Changing a nanobody against ribosomal protein L7Ae

The target is ribosomal protein L7Ae from Bacillaceae: MGKYLNLIGLAYRARKVSLGEDSILQDIRSRKATLVLIANDASGNTRKRLTDKCNSYDIPYRIVGSRQELSHALGKEDRVAVSVKDEGFAKKLMQLIND

The starting nanobody, numbered sequentially along its chain: QVQLQESGGGLVQAGGSLRLSCAASGGTISRYNMAWFRQAPGKAREFAAGIERFFDITDYEDSVKGRFTISRDNAKNTMYLQMNSLKPEDTAVYYCAADSNGNLRFAENEDEFPYWGKGTQVTVSS

In silico complex, binder last:
């Protein structure tokens, strides 16, 4: 239930994530993003911008959790999405989310 | 676009093993989610095993879990299904399938796969 959220927190402390839409889009364009997580309650515009960019640059994404859950895991406020910049963290997150 | 060709089917005694191959042309398999489906006589085609394209995460239908192993060799542009401890219930035509729309959850529904091989027969005798 919250296992992937704990791992997001760990990835953040390891400096392997980016926050904020502009930074996430930059990570996608530069292909530094290995996985993008988007909250279920993200606005339609935010979801479309991020998923369109992910698809254009062949970056995996998952729509999962809530803004509240992602923000809490990061120790932040008002976070709707996260870019993961490490393949090891990204694979483990995908496994936890899919299972 | 991508064309898929299965091989390695045949007749095998219960308890035996087979390795199926799915060779791809006109496309690079590392860009596709890949799966094996099977269709027993008189039954619907069903998911058996899959491998997703970003991290090679695998999934298996419960009845084959622990006995079947899906893998791929990107250098040979070929996916494999190693089938061990075969049972008569494994008798089916086995199809490989590919899907390039890889940002969805790993799909077990055949409707998500636009590219298919012609199938290879596996017959397990008692």
């Amino acid at each position: 239930m919250g296992k992937y959220l704990n791992l997001i927190g760990l990835a953040y402390r390891a400096r392997k994530v980016s926050l904020g839409e502009d930074s996430i889009l930059q990570d996608i364009r530069s292909r530094k993003a290995t996985l993008v997580l988007i909250a279920n309650d993200a606005s339609g515009n935010t979801r479309k911008r991020l998923t369109d960019k992910c698809n254009s640059y062949d970056i995996p994404y998952r729509i999962v959790g809530s803004r509240q859950e992602l923000s809490h895991a990061l120790g932040k406020e008002d976070r709707v999405a996260v870019s993961v910049k490490d393949e090891g963290f990204a694979k483990k997150l995908m496994q936890l989310i899919n299972d | 676009q991508v064309q898929l060709q299965e091989s390695g089917g045949g007749l095998v005694q219960a308890g035996g093993s087979l390795r199926l191959s799915c060779a791809a042309s006109g496309g690079t398999i590392s860009r596709y989610n890949m799966a094996w489906f099977r269709q027993a006589p008189g039954k619907a085609r069903e998911f058996a095993a899959g491998i997703e394209r970003f991290f090679d995460i695998t999934d298996y239908e419960d009845s084959v879990k622990g006995r079947f192993t899906i893998s791929r060799d990107n250098a040979k542009n070929t996916m494999y299904l190693q089938m061990n401890s075969l049972k008569p219930e494994d008798t089916a035509v086995y199809y490989c399938a590919a899907d390039s729309n890889g940002n969805l959850r790993f799909a077990e529904n055949e409707d998500e796969f636009p590219y298919w091989g012609k199938g290879t027969q596996v017959t397990v005798s008692s």

All structures here are predicted, and the outcomes drawn from them are likewise computed rather than measured.

The first mutant, Phe54Ile in the binder's CDR2, ranks far worse than the starting design. Phe54 lies against target loop residues Asp58, Ile59 and Pro60, and with isoleucine the model cannot place the binder reliably. A flat ring probably covers this loop better than a branched chain.

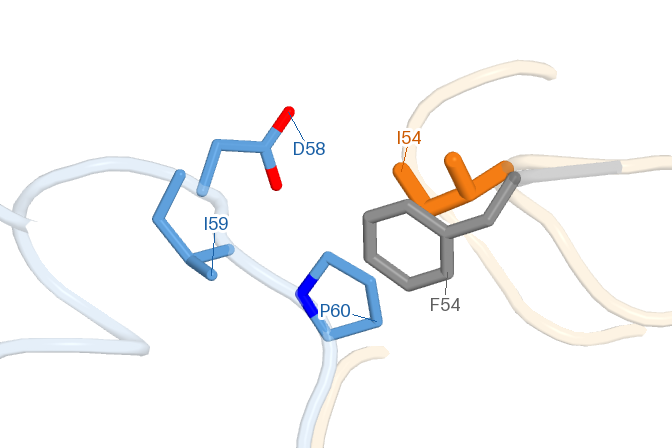
Phe54Ile beside target Asp58, Ile59 and Pro60, with the old side chain gray, the new one orange and target residues blue. Each close-up shows one of several predicted models, with close polar atoms joined by dashes; the text goes by what most predictions agree on, which may be fewer bonds.

Arg53Asn/Phe55Gln is much less likely to bind, by the model, and yields no dependable complex. Binder Arg53 forms a salt bridge with target Asp58, while Phe55 rests among target Pro60, Ala90, Lys91 and Met94. A charge and a hydrophobic ring disappear together, so their costs cannot be separated.

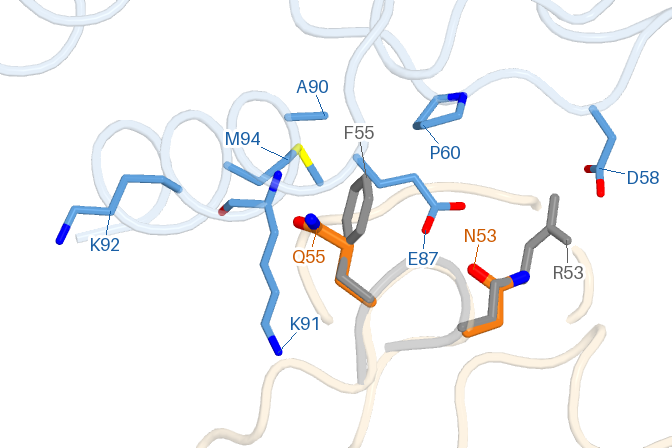
Arg53Asn/Phe55Gln laid onto the earlier pose, near target Asp58, Pro60, Lys91 and Met94.

Phe55Ile ranks far worse, again with an uncertain binding position. Hydrophobicity alone seems insufficient here: isoleucine may lack the reach to span target Pro60 and the helix bearing Met94.

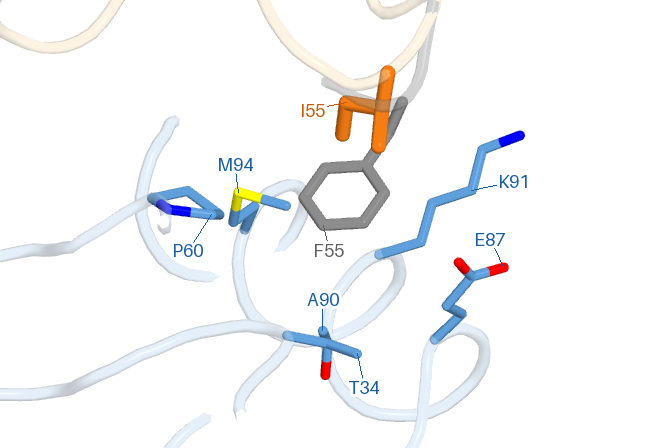
Phe55Ile with target Pro60, Ala90, Lys91 and Met94.

Arg53Trp/Asn103Arg is expected to reduce affinity sharply. Asn103, in the binder's CDR3, hydrogen-bonds to target Asn55 and to the backbone of target Ile59 and Tyr61. Replacing this compact amide while removing the Arg53 charge leaves no trustworthy pose, and either change could be responsible.

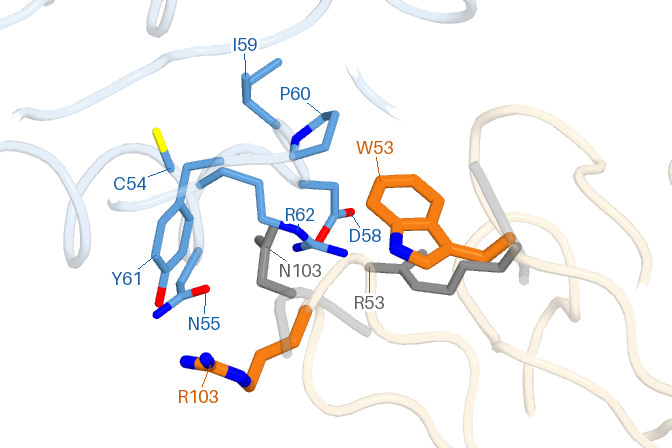
Arg53Trp/Asn103Arg near target Asn55, Asp58, Ile59 and Tyr61.

Phe55Tyr/Ala107Lys ranks better and becomes the incumbent, the design on which further changes are made. Tyr55 keeps the ring's contacts, reaches target Glu87 and hydrogen-bonds to the backbone of target Thr34. Elsewhere, binder Glu52 meets target Met94, Asn103 loses its bond to target Ile59, and Arg105 lets go of target Asn98. Neither residue at binder position 107 makes lasting contact, so the hydroxyl is the likelier contributor, though this pair cannot establish that.

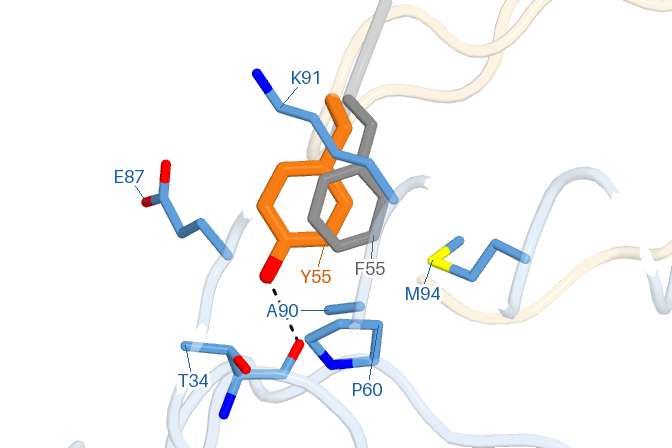
Phe55Tyr with target Thr34, Pro60, Glu87 and Met94.

With Glu52Asp/Phe54Ser, predicted affinity falls. The shorter Asp52 only grazes target Met94, and Ser54 retains target Pro60 but gives up Asp58 and Ile59. Both changes shrink the contact surface, which apparently outweighs a new hydrogen bond from the binder's Gly102 backbone to target Asn55.

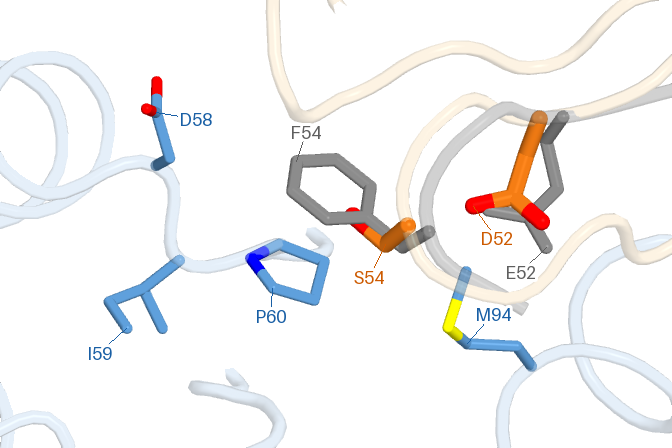
Glu52Asp/Phe54Ser beside target Asp58, Ile59, Pro60 and Met94.

Ile57Val is expected to enhance affinity greatly, and it is carried forward. In the incumbent, Ile57 touches Lys91 and Gln95 on the target helix. Valine keeps these and adds Met94, while the backbone of binder Thr58 gains a hydrogen bond to target Asn98. The smaller side chain plausibly lets CDR2 settle closer to the helix.

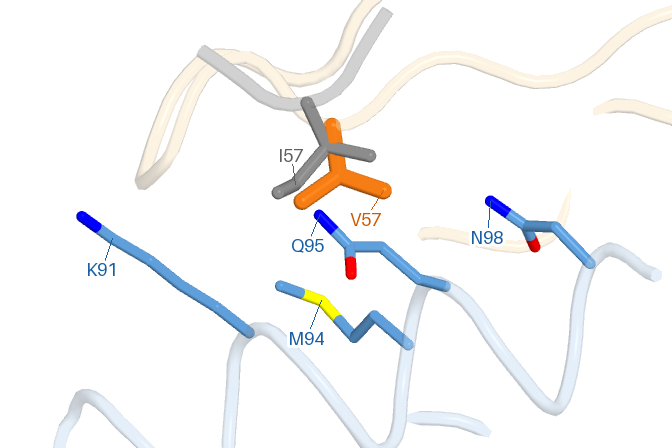
Ile57Val with target Lys91, Met94, Gln95 and Asn98.

Gly102Leu leaves the ranking essentially unchanged and is not kept. Where glycine has no stable contact, leucine lies against target Asn55, Asp58, Ile59 and Tyr61, and its backbone bonds to target Tyr61 and Arg62. Its CDR3 neighbors gain contacts too. However, Phe54 loses target Ile59 and Thr58 loses its bond to target Asn98, so gains in one loop may be offset in the other.

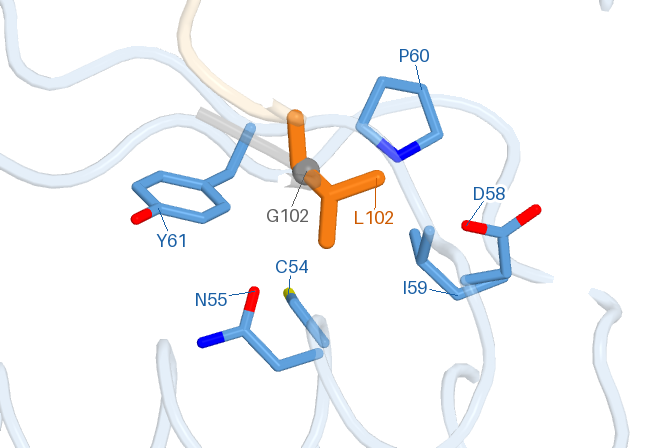
Gly102Leu beside target Asn55, Asp58, Ile59 and Tyr61.

Asn109Leu ranks worse than the incumbent. Neither side chain consistently reaches the target, so the contacts do not explain the drop.

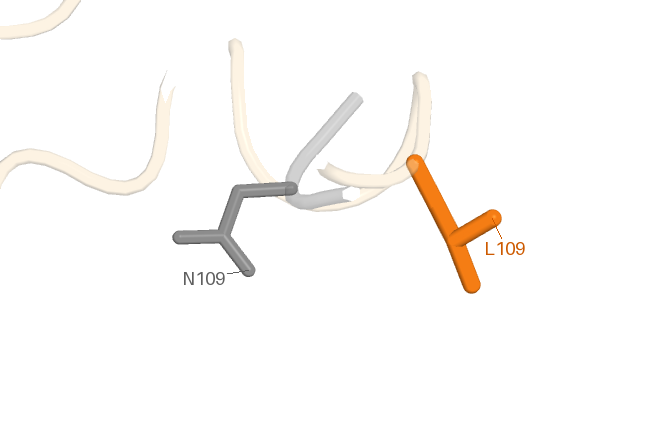
Asn109Leu, with the old binder laid onto the new pose and no target residue close enough to draw.

Phe54Val makes binding less likely, by the model. Valine touches only Pro60 of the target loop, losing Asp58 and Ile59, and binder Tyr55 slips away from target Ala90. As with isoleucine, a branched aliphatic group seems a poor substitute for the ring.

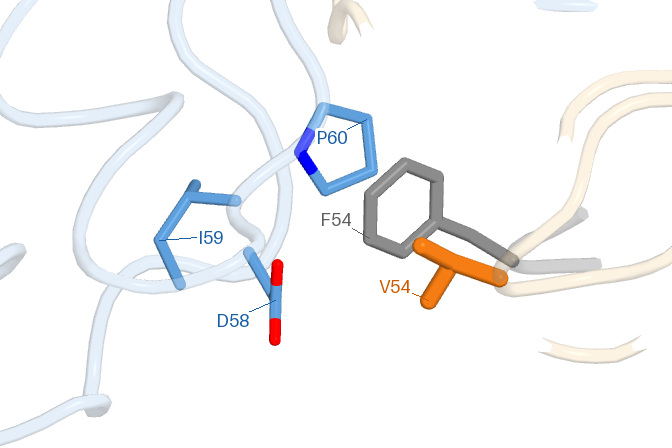
Phe54Val with target Asp58, Ile59 and Pro60.

Phe54Tyr/Tyr55Phe ranks far worse. In effect, a hydroxyl moves from one ring to its neighbor. Tyr54 gains a hydrogen bond to target Asp58 but loses Ile59, while Phe55 loses both the bond to target Thr34 and contact with Pro60. The new bond apparently cannot make up for these losses.

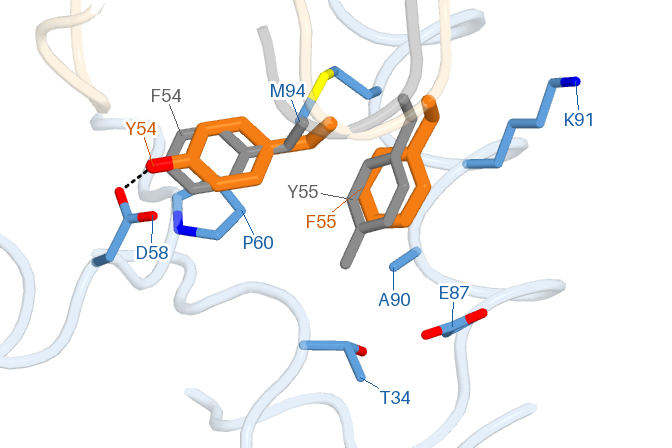
Phe54Tyr/Tyr55Phe near target Thr34, Asp58, Pro60 and Met94.

Leu104Arg is expected to enhance affinity, and this mutant becomes the incumbent. Leucine only brushes target Arg62, and the new arginine has no persistent partner on the target. Direct contacts therefore leave the gain unexplained.

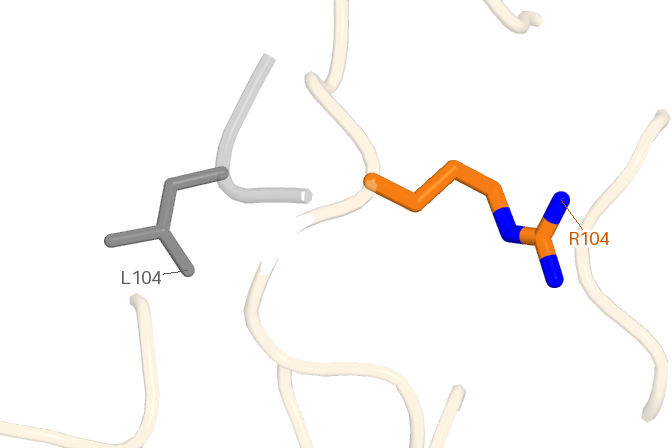
Leu104Arg, with the old binder laid onto the new pose and no target residue within drawing range.

Tyr55Pro/Thr58Met ranks far worse, and the model finds no convincing way to seat it. Proline removes the aromatic ring and the hydroxyl that bonds to target Thr34, and it constrains the backbone as well. Binder Thr58 bonds to target Asn98 through its backbone, which methionine could in principle preserve. Proline is thus the stronger suspect, though it is not tested alone.

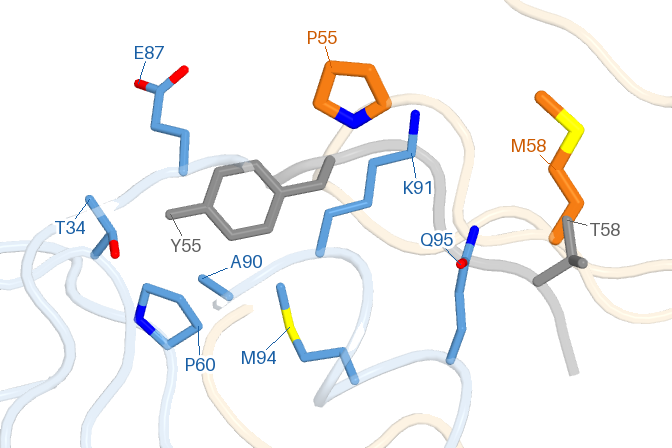
Tyr55Pro/Thr58Met with target Thr34, Pro60, Met94 and Gln95.

For Val57His, the model predicts a large loss of affinity. Histidine still meets target Met94 and Gln95 but loses Lys91. Binder Glu52 trades target Met94 for a salt bridge with Arg62, Phe54 loses target Ile59, and Tyr55 fits less snugly against target Thr34. A bulkier, more polar ring here seems to unsettle much of CDR2.

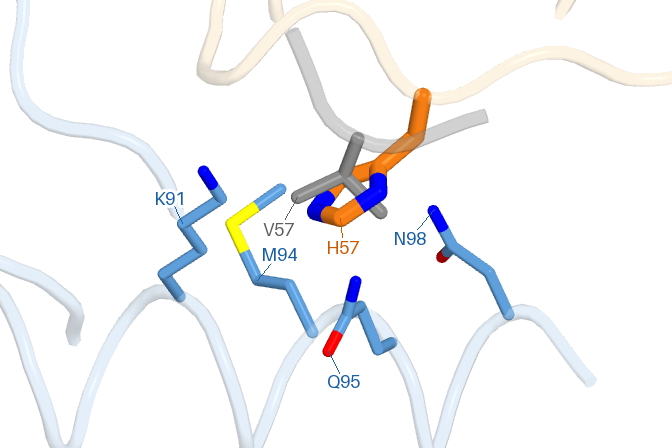
Val57His beside target Lys91, Met94, Gln95 and Asn98.

Tyr55Phe on its own ranks worse. The ring keeps its contacts with the target helix but loses Pro60 and Thr34, hydrogen bond included, and binder Phe54 loses target Ile59. This mutant isolates the value of the hydroxyl, which probably tethers the ring where it can touch both helix and loop.

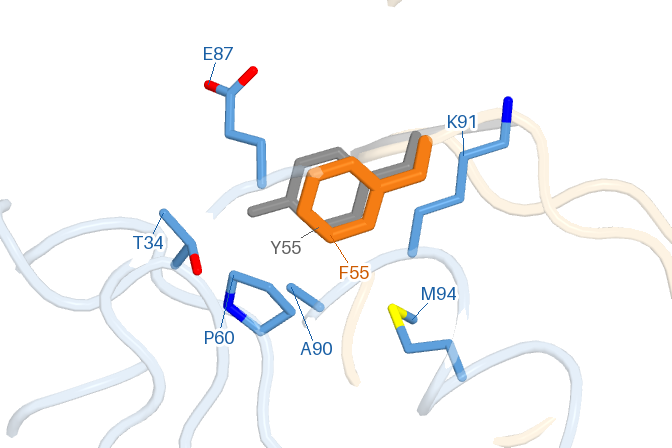
Tyr55Phe with target Thr34, Pro60, Glu87 and Met94.

Glu52Tyr ranks about level with the incumbent, which stays. Glutamate rests against target Met94, whereas tyrosine only skims target Arg62 and Asn98. That glutamate contact therefore appears dispensable.

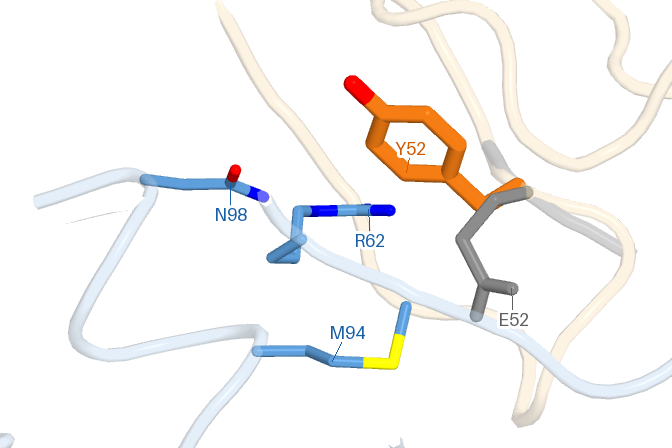
Glu52Tyr near target Arg62, Met94 and Asn98.

Asp59Leu is expected to reduce affinity. Binder Asp59 sits against target Asn98, which leucine hardly reaches. The Thr58 backbone bond to that asparagine also disappears, and Val57 loses target Lys91. A small polar residue may suit this polar end of the helix better than a hydrophobic one.

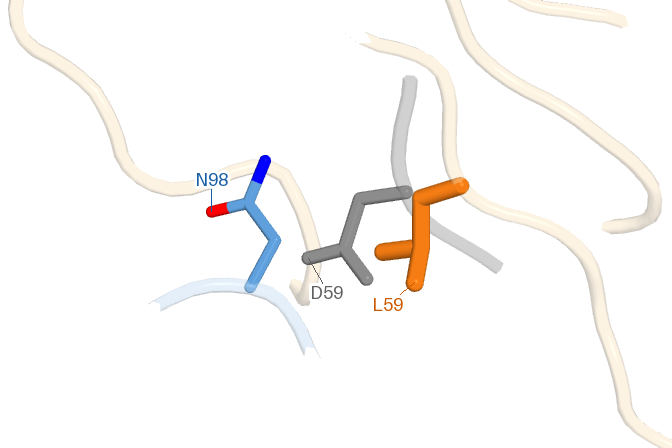
Asp59Leu beside target Asn98.

Phe54Tyr alone makes little difference to predicted affinity and is not adopted. Tyrosine preserves the contacts with target Asp58, Ile59 and Pro60 and adds a hydrogen bond to Asp58, with no evident benefit. This suggests that Tyr55Phe was the main liability in Phe54Tyr/Tyr55Phe, although that pair, made on an earlier incumbent, falls further than either single change.

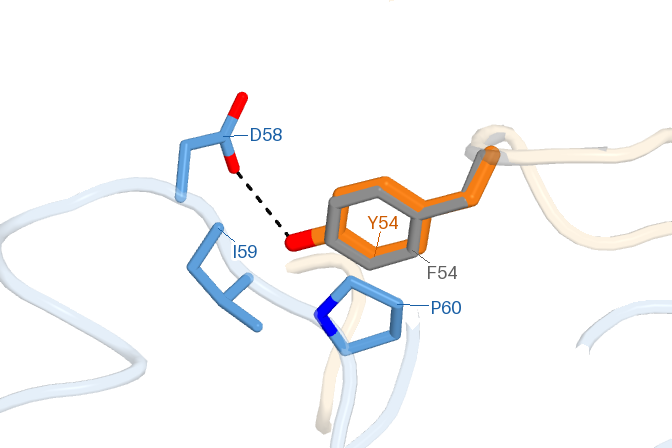
Phe54Tyr with target Asp58, Ile59 and Pro60.

The best design overall carries Phe55Tyr/Ile57Val/Leu104Arg/Ala107Lys. It ranks far better than the starting nanobody, and its interface is predicted with confidence.

Its sequence: QVQLQESGGGLVQAGGSLRLSCAASGGTISRYNMAWFRQAPGKAREFAAGIERFYDVTDYEDSVKGRFTISRDNAKNTMYLQMNSLKPEDTAVYYCAADSNGNRRFKENEDEFPYWGKGTQVTVSS

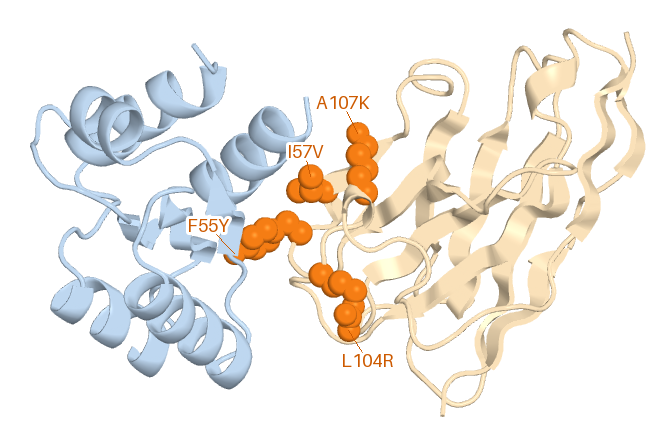
The whole final complex, with the target pale blue, the binder pale orange and side chains that differ from the start as orange spheres.

The predictions favor a binder whose CDR2 covers both the target's Asp58 to Pro60 loop and its Glu87 to Asn98 helix. Binder position 54 does best with an aromatic ring, either phenylalanine or tyrosine. Position 55 prefers tyrosine, which spans loop and helix and bonds to the backbone of target Thr34. Position 57 favors a small hydrophobic valine over isoleucine or histidine, and Asp59, together with the Thr58 backbone, engages target Asn98.

Binder Arg53 supplies a salt bridge to target Asp58, and Asn103 bonds to target Asn55 and nearby backbone. Both seem worth keeping, though neither is changed alone. Arginine is favored at binder position 104 for reasons the contacts do not reveal. The predictions argue against small or aliphatic residues at 54 and 55, a bulky ring at 57 and leucine at 59, and against assuming that added contacts will by themselves improve a design.